Designing a nanobody against a Mesorhizobium HD domain protein

The target was an HD domain-containing protein from Mesorhizobium, possibly a single domain of a longer chain. The site was a mostly helical surface bearing both charged and hydrophobic side chains.

Target sequence: MSIFYRAAKIAEQAHASQHDKTGGPYIDHCRRVVDAVETIDQKVVAYLHDVLEKSEGWSRAKLEEAGFGPTIAAAVDAMTRREGEDYFAFVRRAASNPLALPVKRADLADNIWQSKQIGASTAKYEEALRILDDEFTK

Starting nanobody sequence: QVQLVEYGGGSVQAGGYLRLSCVASGSISGIFAMGWYRQAPGKERELVASIYRNGYTYYADSVKGRFTISRDNAKNTVYLQMNSLKPEDTAVYYCAALYTAVNVREYWGQGTQVTVSS

Modelled complex:
Amino acid sequence: MSIFYRAAKIAEQAHASQHDKTGGPYIDHCRRVVDAVETIDQKVVAYLHDVLEKSEGWSRAKLEEAGFGPTIAAAVDAMTRREGEDYFAFVRRAASNPLALPVKRADLADNIWQSKQIGASTAKYEEALRILDDEFTK
Amino acid sequence: QVQLVEYGGGSVQAGGYLRLSCVASGSISGIFAMGWYRQAPGKERELVASIYRNGYTYYADSVKGRFTISRDNAKNTVYLQMNSLKPEDTAVYYCAALYTAVNVREYWGQGTQVTVSS
């Protein structure tokens, strides 16, 4: 089973009963982020990017045990906000990981579009994207 | 750069139908999502429908079951089929696109008037 297919199955199971801010299945948010990035490794990180945050059964170590390796596991960890971490400090930490950077950009873009669909503020996400665009290059 | 042009606005009696089109041109391979928004006099601009590159669609509650968003990739065009139109659907309808390839940007069309009379 390919690492990409394995990531998809883990994300589908982890997010099975979860919803994005529009009320749609959370896994579909992940699939949209997957679609917005280019490389297989980026797509794997995109599938897994919220698994550590939104699932009790997963950790960086468990991702390595599942066969993703340290590079992918580190990128997923970089995409995971830590307890008490300032949001913009988190954004910069995620952007500093080269594999996570394009995934974080795509994730922010989807959150902006979702927020606009429900009339919610996009200010936080737009500032995060400005940080990525001004301080980090593709 | 992405340019968006809306077509198909006009006047119609309540219960009628219209089909809007939005033609995208320029650097369109980076478009992640497209959608239709509307703004009635004295109201804020609101979502009507959106469609993502992977085919996922989202509709405002006020139009579910009456409006359908679709895409023709060969023509780089997004459509809004509006059925069972009501006077409260009267608004300027705007096409929007979210571009994500190099930098995240929004593009907007100029808008097309839809008027539904009783």

Residues are numbered sequentially along each chain, not by an antibody scheme. The nanobody approached the site with its three binding loops, CDR1, CDR2 and CDR3, and with Leu47 of its framework. Every structure and every change in binding described here was computed, and none was checked by measurement. Each trial made one swap in the binder and was compared with the best design so far.

Trial 1. V104W put a bulky tryptophan in place of a CDR3 valine that rested against the target's Ala109 and Leu129. The predicted binding outlook was strongly negative. The variant had no reliable bound position, so its contacts could not be read. A space that suited valine was probably too tight for the double ring.

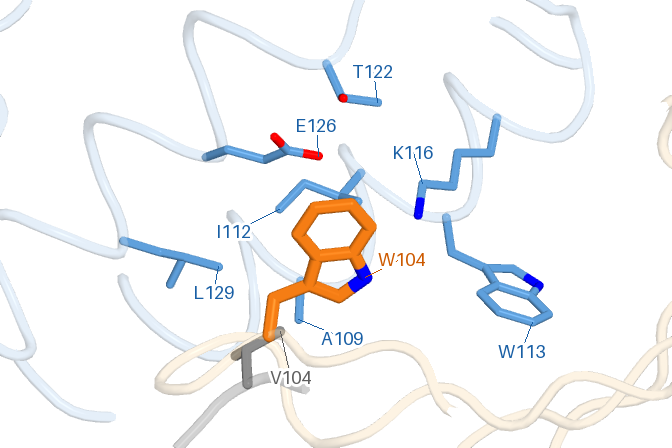
V104W, placed on the earlier pose near the target's Ala109, Trp113 and Leu129, with the old side chain in gray, the new one in orange and target residues in blue. Each close-up shows one of several predicted models, with close polar atoms joined by dashes; the text counts only contacts that most of the models share.

Trial 2. S50L replaced a CDR2 serine that lay against the target's Trp113 and hydrogen-bonded to its Gln117. With this swap, binding was likely to be much poorer. No dependable complex emerged. Leucine is larger and has no hydroxyl, so it may have both crowded the tryptophan and forfeited the hydrogen bond.

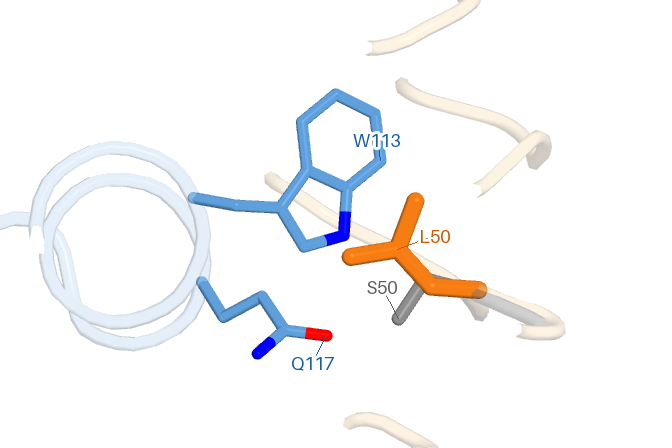
S50L, placed on the earlier pose beside the target's Trp113 and Gln117.

Trial 3. L98P changed a CDR3 leucine in contact with the target's Ala109 and Trp113. The variant's predicted affinity fell sharply, and its placement became uncertain. Proline reaches less far than leucine and restricts the backbone, and either property could have undone this hydrophobic contact.

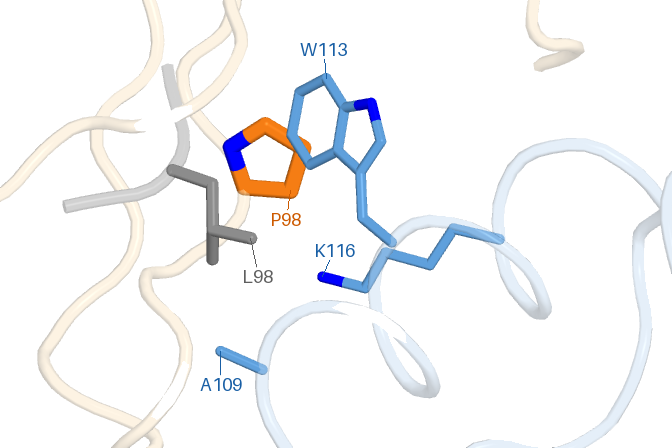
L98P, placed on the earlier pose near the target's Ala109, Trp113 and Lys116.

Trial 4. R53F exchanged a CDR2 arginine that formed a salt bridge with the target's Asp35 and a hydrogen bond to that residue's backbone. The modelled interaction lost a great deal of strength against the best design so far. The binder found no convincing position. A phenyl ring offers neither charge nor a hydrogen-bond donor, which suggested that this polar anchor mattered.

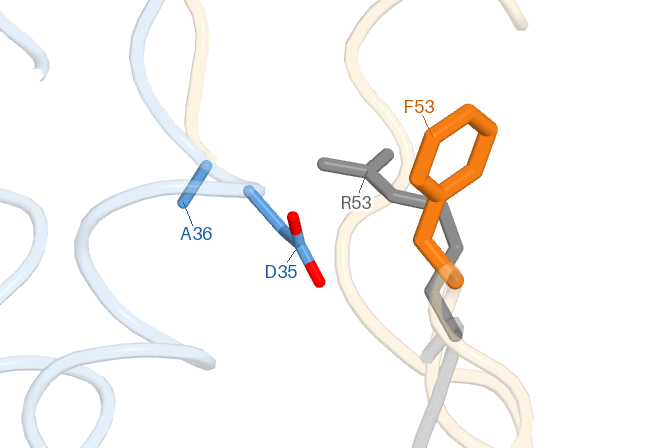
R53F with the target's Asp35 and Ala36.

Trial 5. Y58S shortened a CDR2 tyrosine whose side chain met the target's Thr22 and Gln117. The computed outlook for binding was very unfavorable, with no trustworthy arrangement of the two proteins. Serine retains a hydroxyl but lacks the ring, so the tyrosine's reach and broad surface were probably what counted.

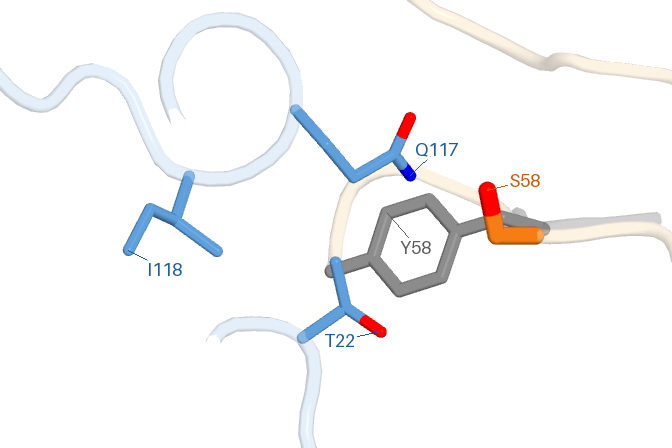
Y58S with the target's Thr22, Gln117 and Ile118.

Trial 6. A101W enlarged a CDR3 alanine that had no consistent contact with the target. Binding was expected to be far poorer, and the variant could not be placed with confidence. The original contacts did not explain this, although so large a side chain may have obstructed the approach or reshaped the loop.

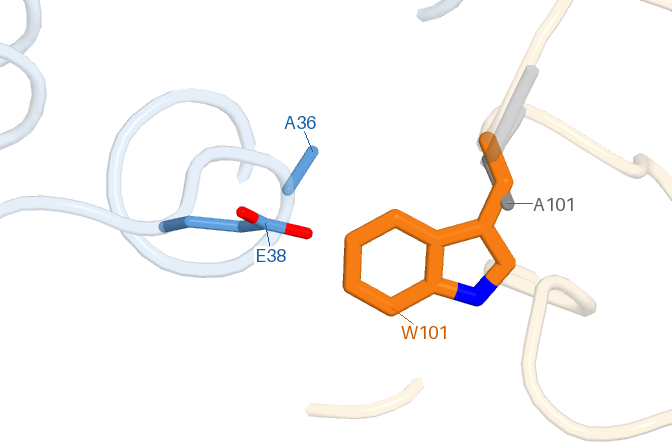
A101W, placed on the earlier pose near the target's Ala36 and Glu38.

Trial 7. L98V offered valine in place of the binder leucine lying against the target's Ala109 and Trp113. Predicted affinity decreased steeply, and no reliable complex formed in the model. Valine is hydrophobic but shorter, and it branches next to the backbone. Taken with proline, it suggested that leucine's length and shape were needed to fill this space.

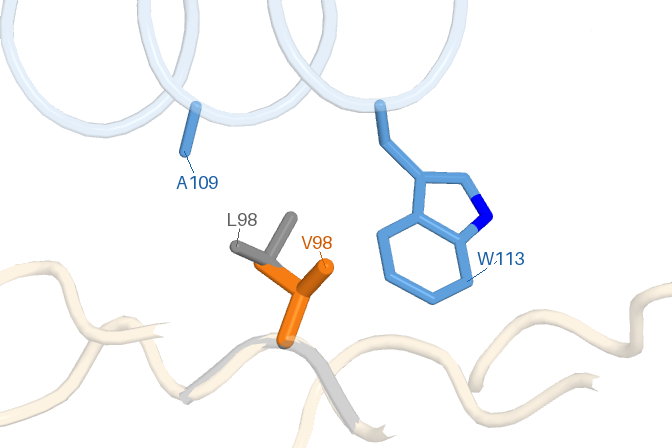
L98V, placed on the earlier pose beside the target's Ala109 and Trp113.

Trial 8. S50N put a polar amide where the binder's serine touched the target's Trp113 and bonded to Gln117. The interaction was computed to be far weaker than that of the best design so far, and the binding geometry was unresolved. Asparagine can form hydrogen bonds, yet it fared as leucine had. Both are larger than serine, making lack of room the simplest shared explanation.

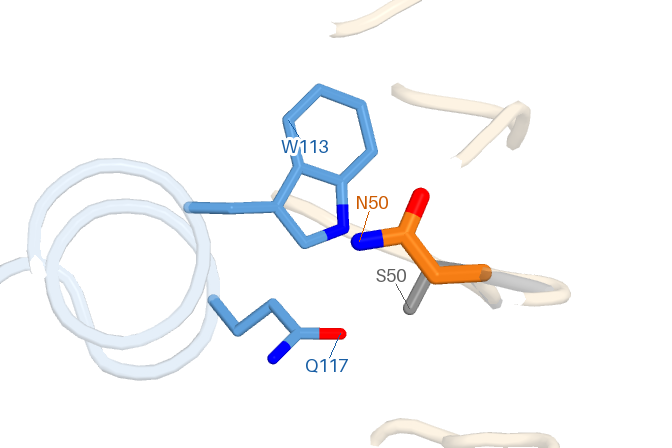
S50N, placed on the earlier pose beside the target's Trp113 and Gln117.

Trial 9. N103R lengthened a CDR3 asparagine that only grazed the target's Asp133, and added a positive charge. The predicted binding outlook was positive, and the swap was carried forward. Arg103 lay against the target's Asp133 and Thr137. Nearby, the backbone of the binder's Val102 gained a hydrogen bond to the target's Arg105, while the binder's own Arg105 formed a salt bridge with Asp133. The long cationic side chain appeared to suit this acidic spot and may have helped seat the rest of the loop.

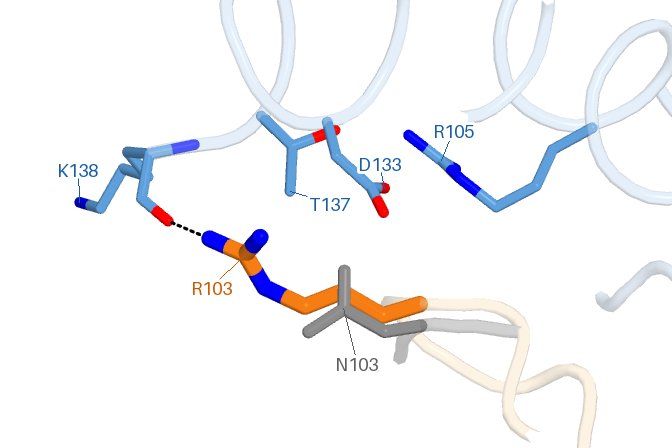
N103R with the target's Arg105, Asp133, Thr137 and Lys138.

Trial 10. E106P replaced a CDR3 glutamate that lay alongside the target's Lys116 and formed a salt bridge with it. Binding was likely to be much worse, and the model gave no credible bound structure. Proline removes the charge and constrains the backbone at once, so this trial could not separate the two effects.

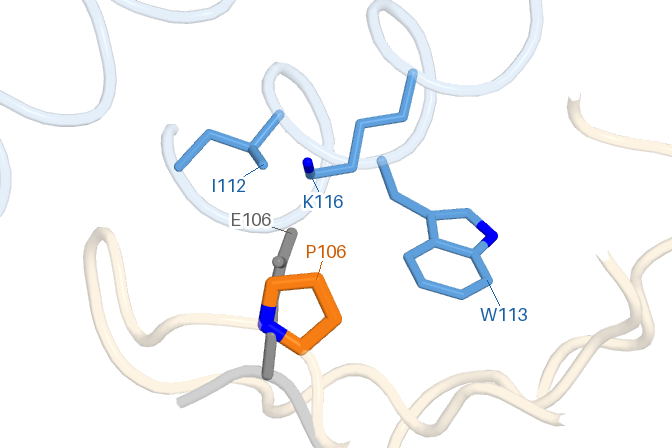
E106P, placed on the earlier pose near the target's Ile112, Trp113 and Lys116.

Trial 11. N54R introduced arginine at a CDR2 asparagine that touched the target's Asp35. The variant's computed affinity dropped greatly. Arg54 contacted the target's Arg31 as well as Asp35, and new hydrogen bonds ran from the binder's Tyr56 to Asp28 and from its Tyr58 to the Gln117 backbone. However, the binder's Arg105 lost its salt bridge with Asp133. That loss, or repulsion from the target's Arg31, may have outweighed the added contacts.

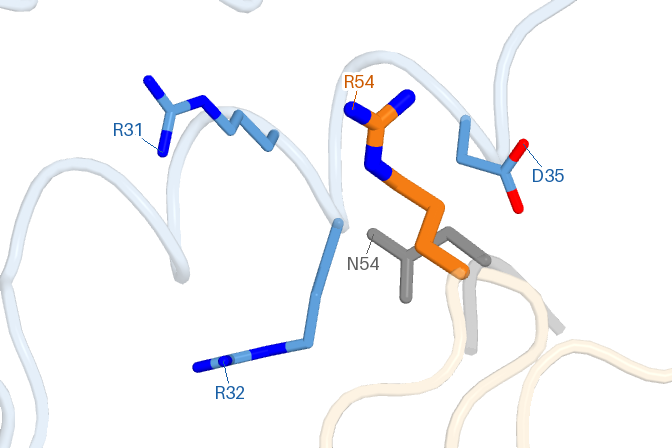
N54R with the target's Arg31, Arg32 and Asp35.

Trial 12. F32H changed a CDR1 phenylalanine nestled among the target's Arg32, Ala36 and Asp110. The modelled interaction lost strength against the best design so far. His32 kept only the contact with Arg32, and a new hydrogen bond from the binder's Tyr56 to the target's Asp28 did not compensate. The smaller, more polar ring probably filled this space less well.

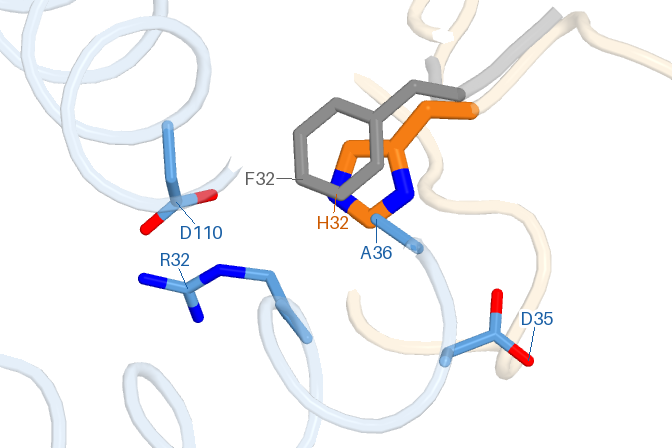
F32H with the target's Arg32, Asp35, Ala36 and Asp110.

Trial 13. Y58W enlarged the binder ring that met the target's Thr22 and Gln117. The computed outlook for binding was favorable, and the swap joined N103R in the best design so far. Trp58 stayed against Gln117 but left Thr22. The binder's Leu47 gained contact with the target's Trp113 and Lys116, while its Glu106 lost close packing with Lys116. The broader ring may have settled the framework more snugly onto the target. With the serine result, this pointed to a preference for a large aromatic side chain.

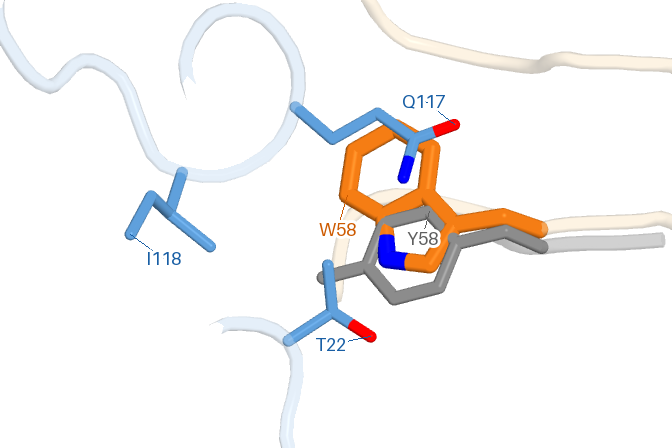
Y58W with the target's Thr22, Gln117 and Ile118.

Trial 14. Y52I replaced a CDR2 tyrosine that contacted the target's Arg32 and Trp113 and hydrogen-bonded to Gln117. Binding was expected to be far poorer. Ile52 still touched Arg32 and Trp113, but the hydrogen bond was gone. The binder's Arg53 also lost its salt bridge and hydrogen bond to Asp35, and its Leu47 came away from Trp113. The tyrosine therefore seemed to help position its neighbors as well as making contacts itself.

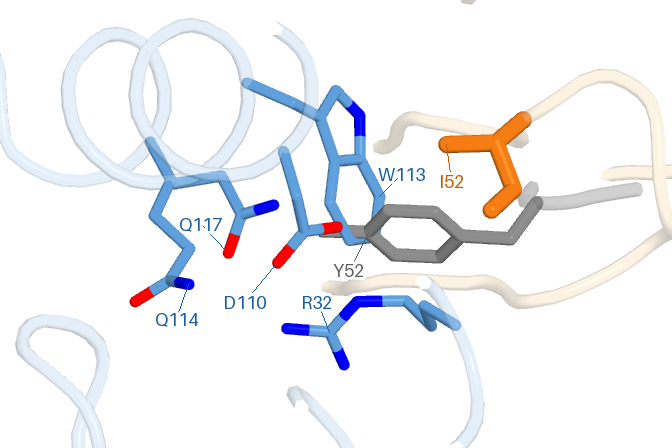
Y52I with the target's Arg32, Trp113 and Gln117 among the surrounding residues.

Trial 15. A33V added a little bulk to a CDR1 alanine facing the target's Trp113. Predicted affinity increased, and the swap was kept alongside N103R and Y58W. Val33 touched the same tryptophan, and the contact between the binder's Arg103 and the target's Thr137, seen in trial 9, registered again. The extra methyl groups probably fitted the ring more closely, though the contacts alone did not establish this.

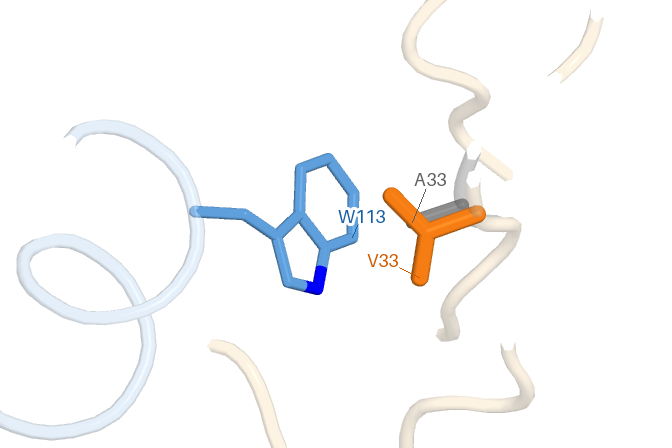
A33V with the target's Trp113.

Trial 16. A96Y placed tyrosine at a CDR3 alanine that just brushed the target's Trp113. The interaction was predicted to be much weaker than that of the best design so far, with no well-defined way of binding. There was probably too little room for another ring at the base of the loop.

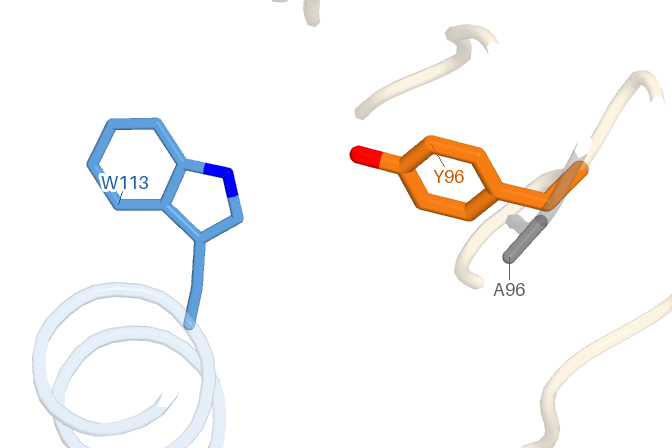
A96Y with the target's Trp113.

Trial 17. Y56Q substituted glutamine for a CDR2 tyrosine lying against the target's Asp28 and Arg32. The predicted binding outlook was roughly neutral, and the swap was not adopted. Gln56 kept those contacts and added hydrogen bonds to the Asp28 backbone and to Arg32. These bonds may simply have offset the loss of the aromatic surface.

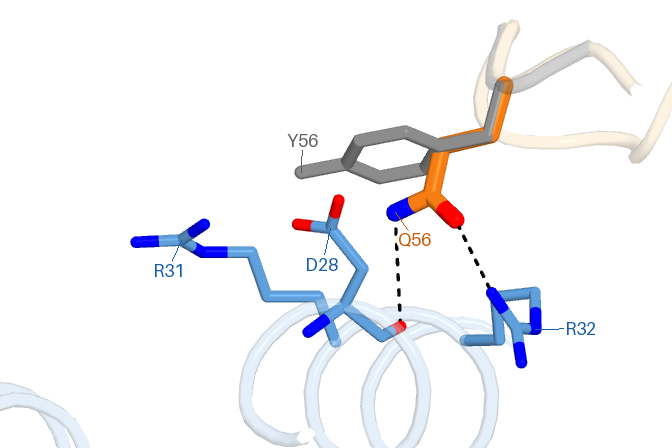
Y56Q with the target's Asp28, Arg31 and Arg32.

Trial 18. A101G removed the methyl group of a CDR3 alanine that by now lightly touched the target's Arg105. Binding was likely to be comparable, and alanine was retained. Gly101 made the same marginal contact, although the binder's Ser50 lost its packing against Trp113. Set beside the tryptophan variant, this suggested that the position contributed little but needed to stay small.

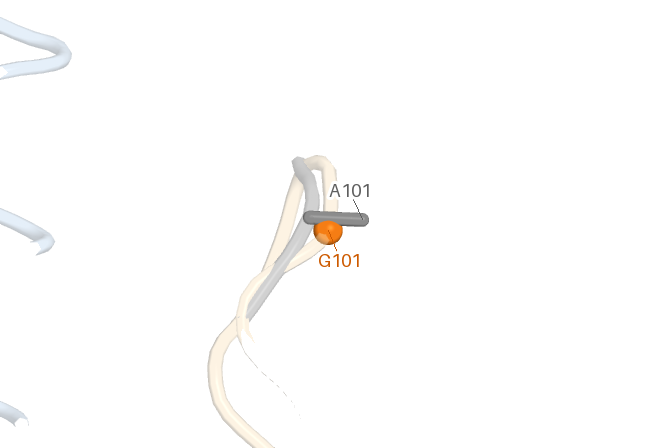
A101G, with no target residue close enough to be drawn.

The best design overall came from trial 15 and carried A33V+Y58W+N103R. It was predicted to bind far better than the starting nanobody, with a confidently modelled interface.

Final sequence: QVQLVEYGGGSVQAGGYLRLSCVASGSISGIFVMGWYRQAPGKERELVASIYRNGYTWYADSVKGRFTISRDNAKNTVYLQMNSLKPEDTAVYYCAALYTAVRVREYWGQGTQVTVSS

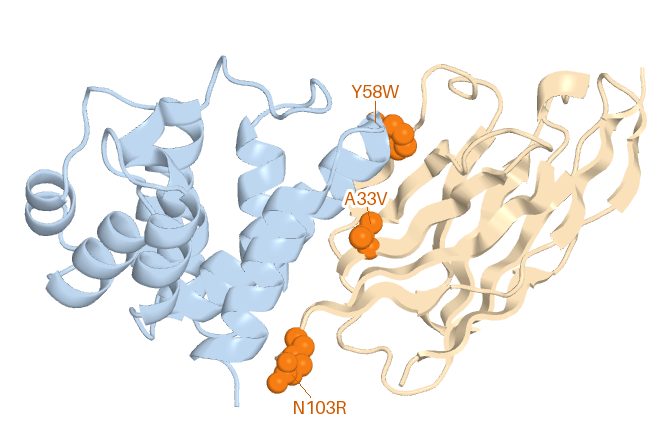
The final complex, with the target in pale blue, the binder in pale orange and the side chains that differ from the start as orange spheres.

The predictions favored a close fit around the target's Trp113 and Gln117. On the binder, that meant valine at 33, leucine at 98, a small serine and a tyrosine at 50 and 52 to hydrogen-bond with Gln117, and a large aromatic at 58, with framework Leu47 alongside. Phenylalanine at 32 suited the space by the target's Ala36, and a compact valine at 104 suited its Ala109 and Leu129.

Around this center, the predictions favored complementary charges: the binder's Arg53 against Asp35, its Arg103 and Arg105 against Asp133, and its Glu106 against Lys116. Binder position 56 tolerated glutamine, and 101 tolerated glycine. The changes to avoid, by these predictions, were added bulk at 50, 96, 101 or 104, shorter side chains at 98, histidine at 32, loss of the ring at 52 or 58, phenylalanine at 53, proline at 106, and arginine at 54, next to the target's Arg31.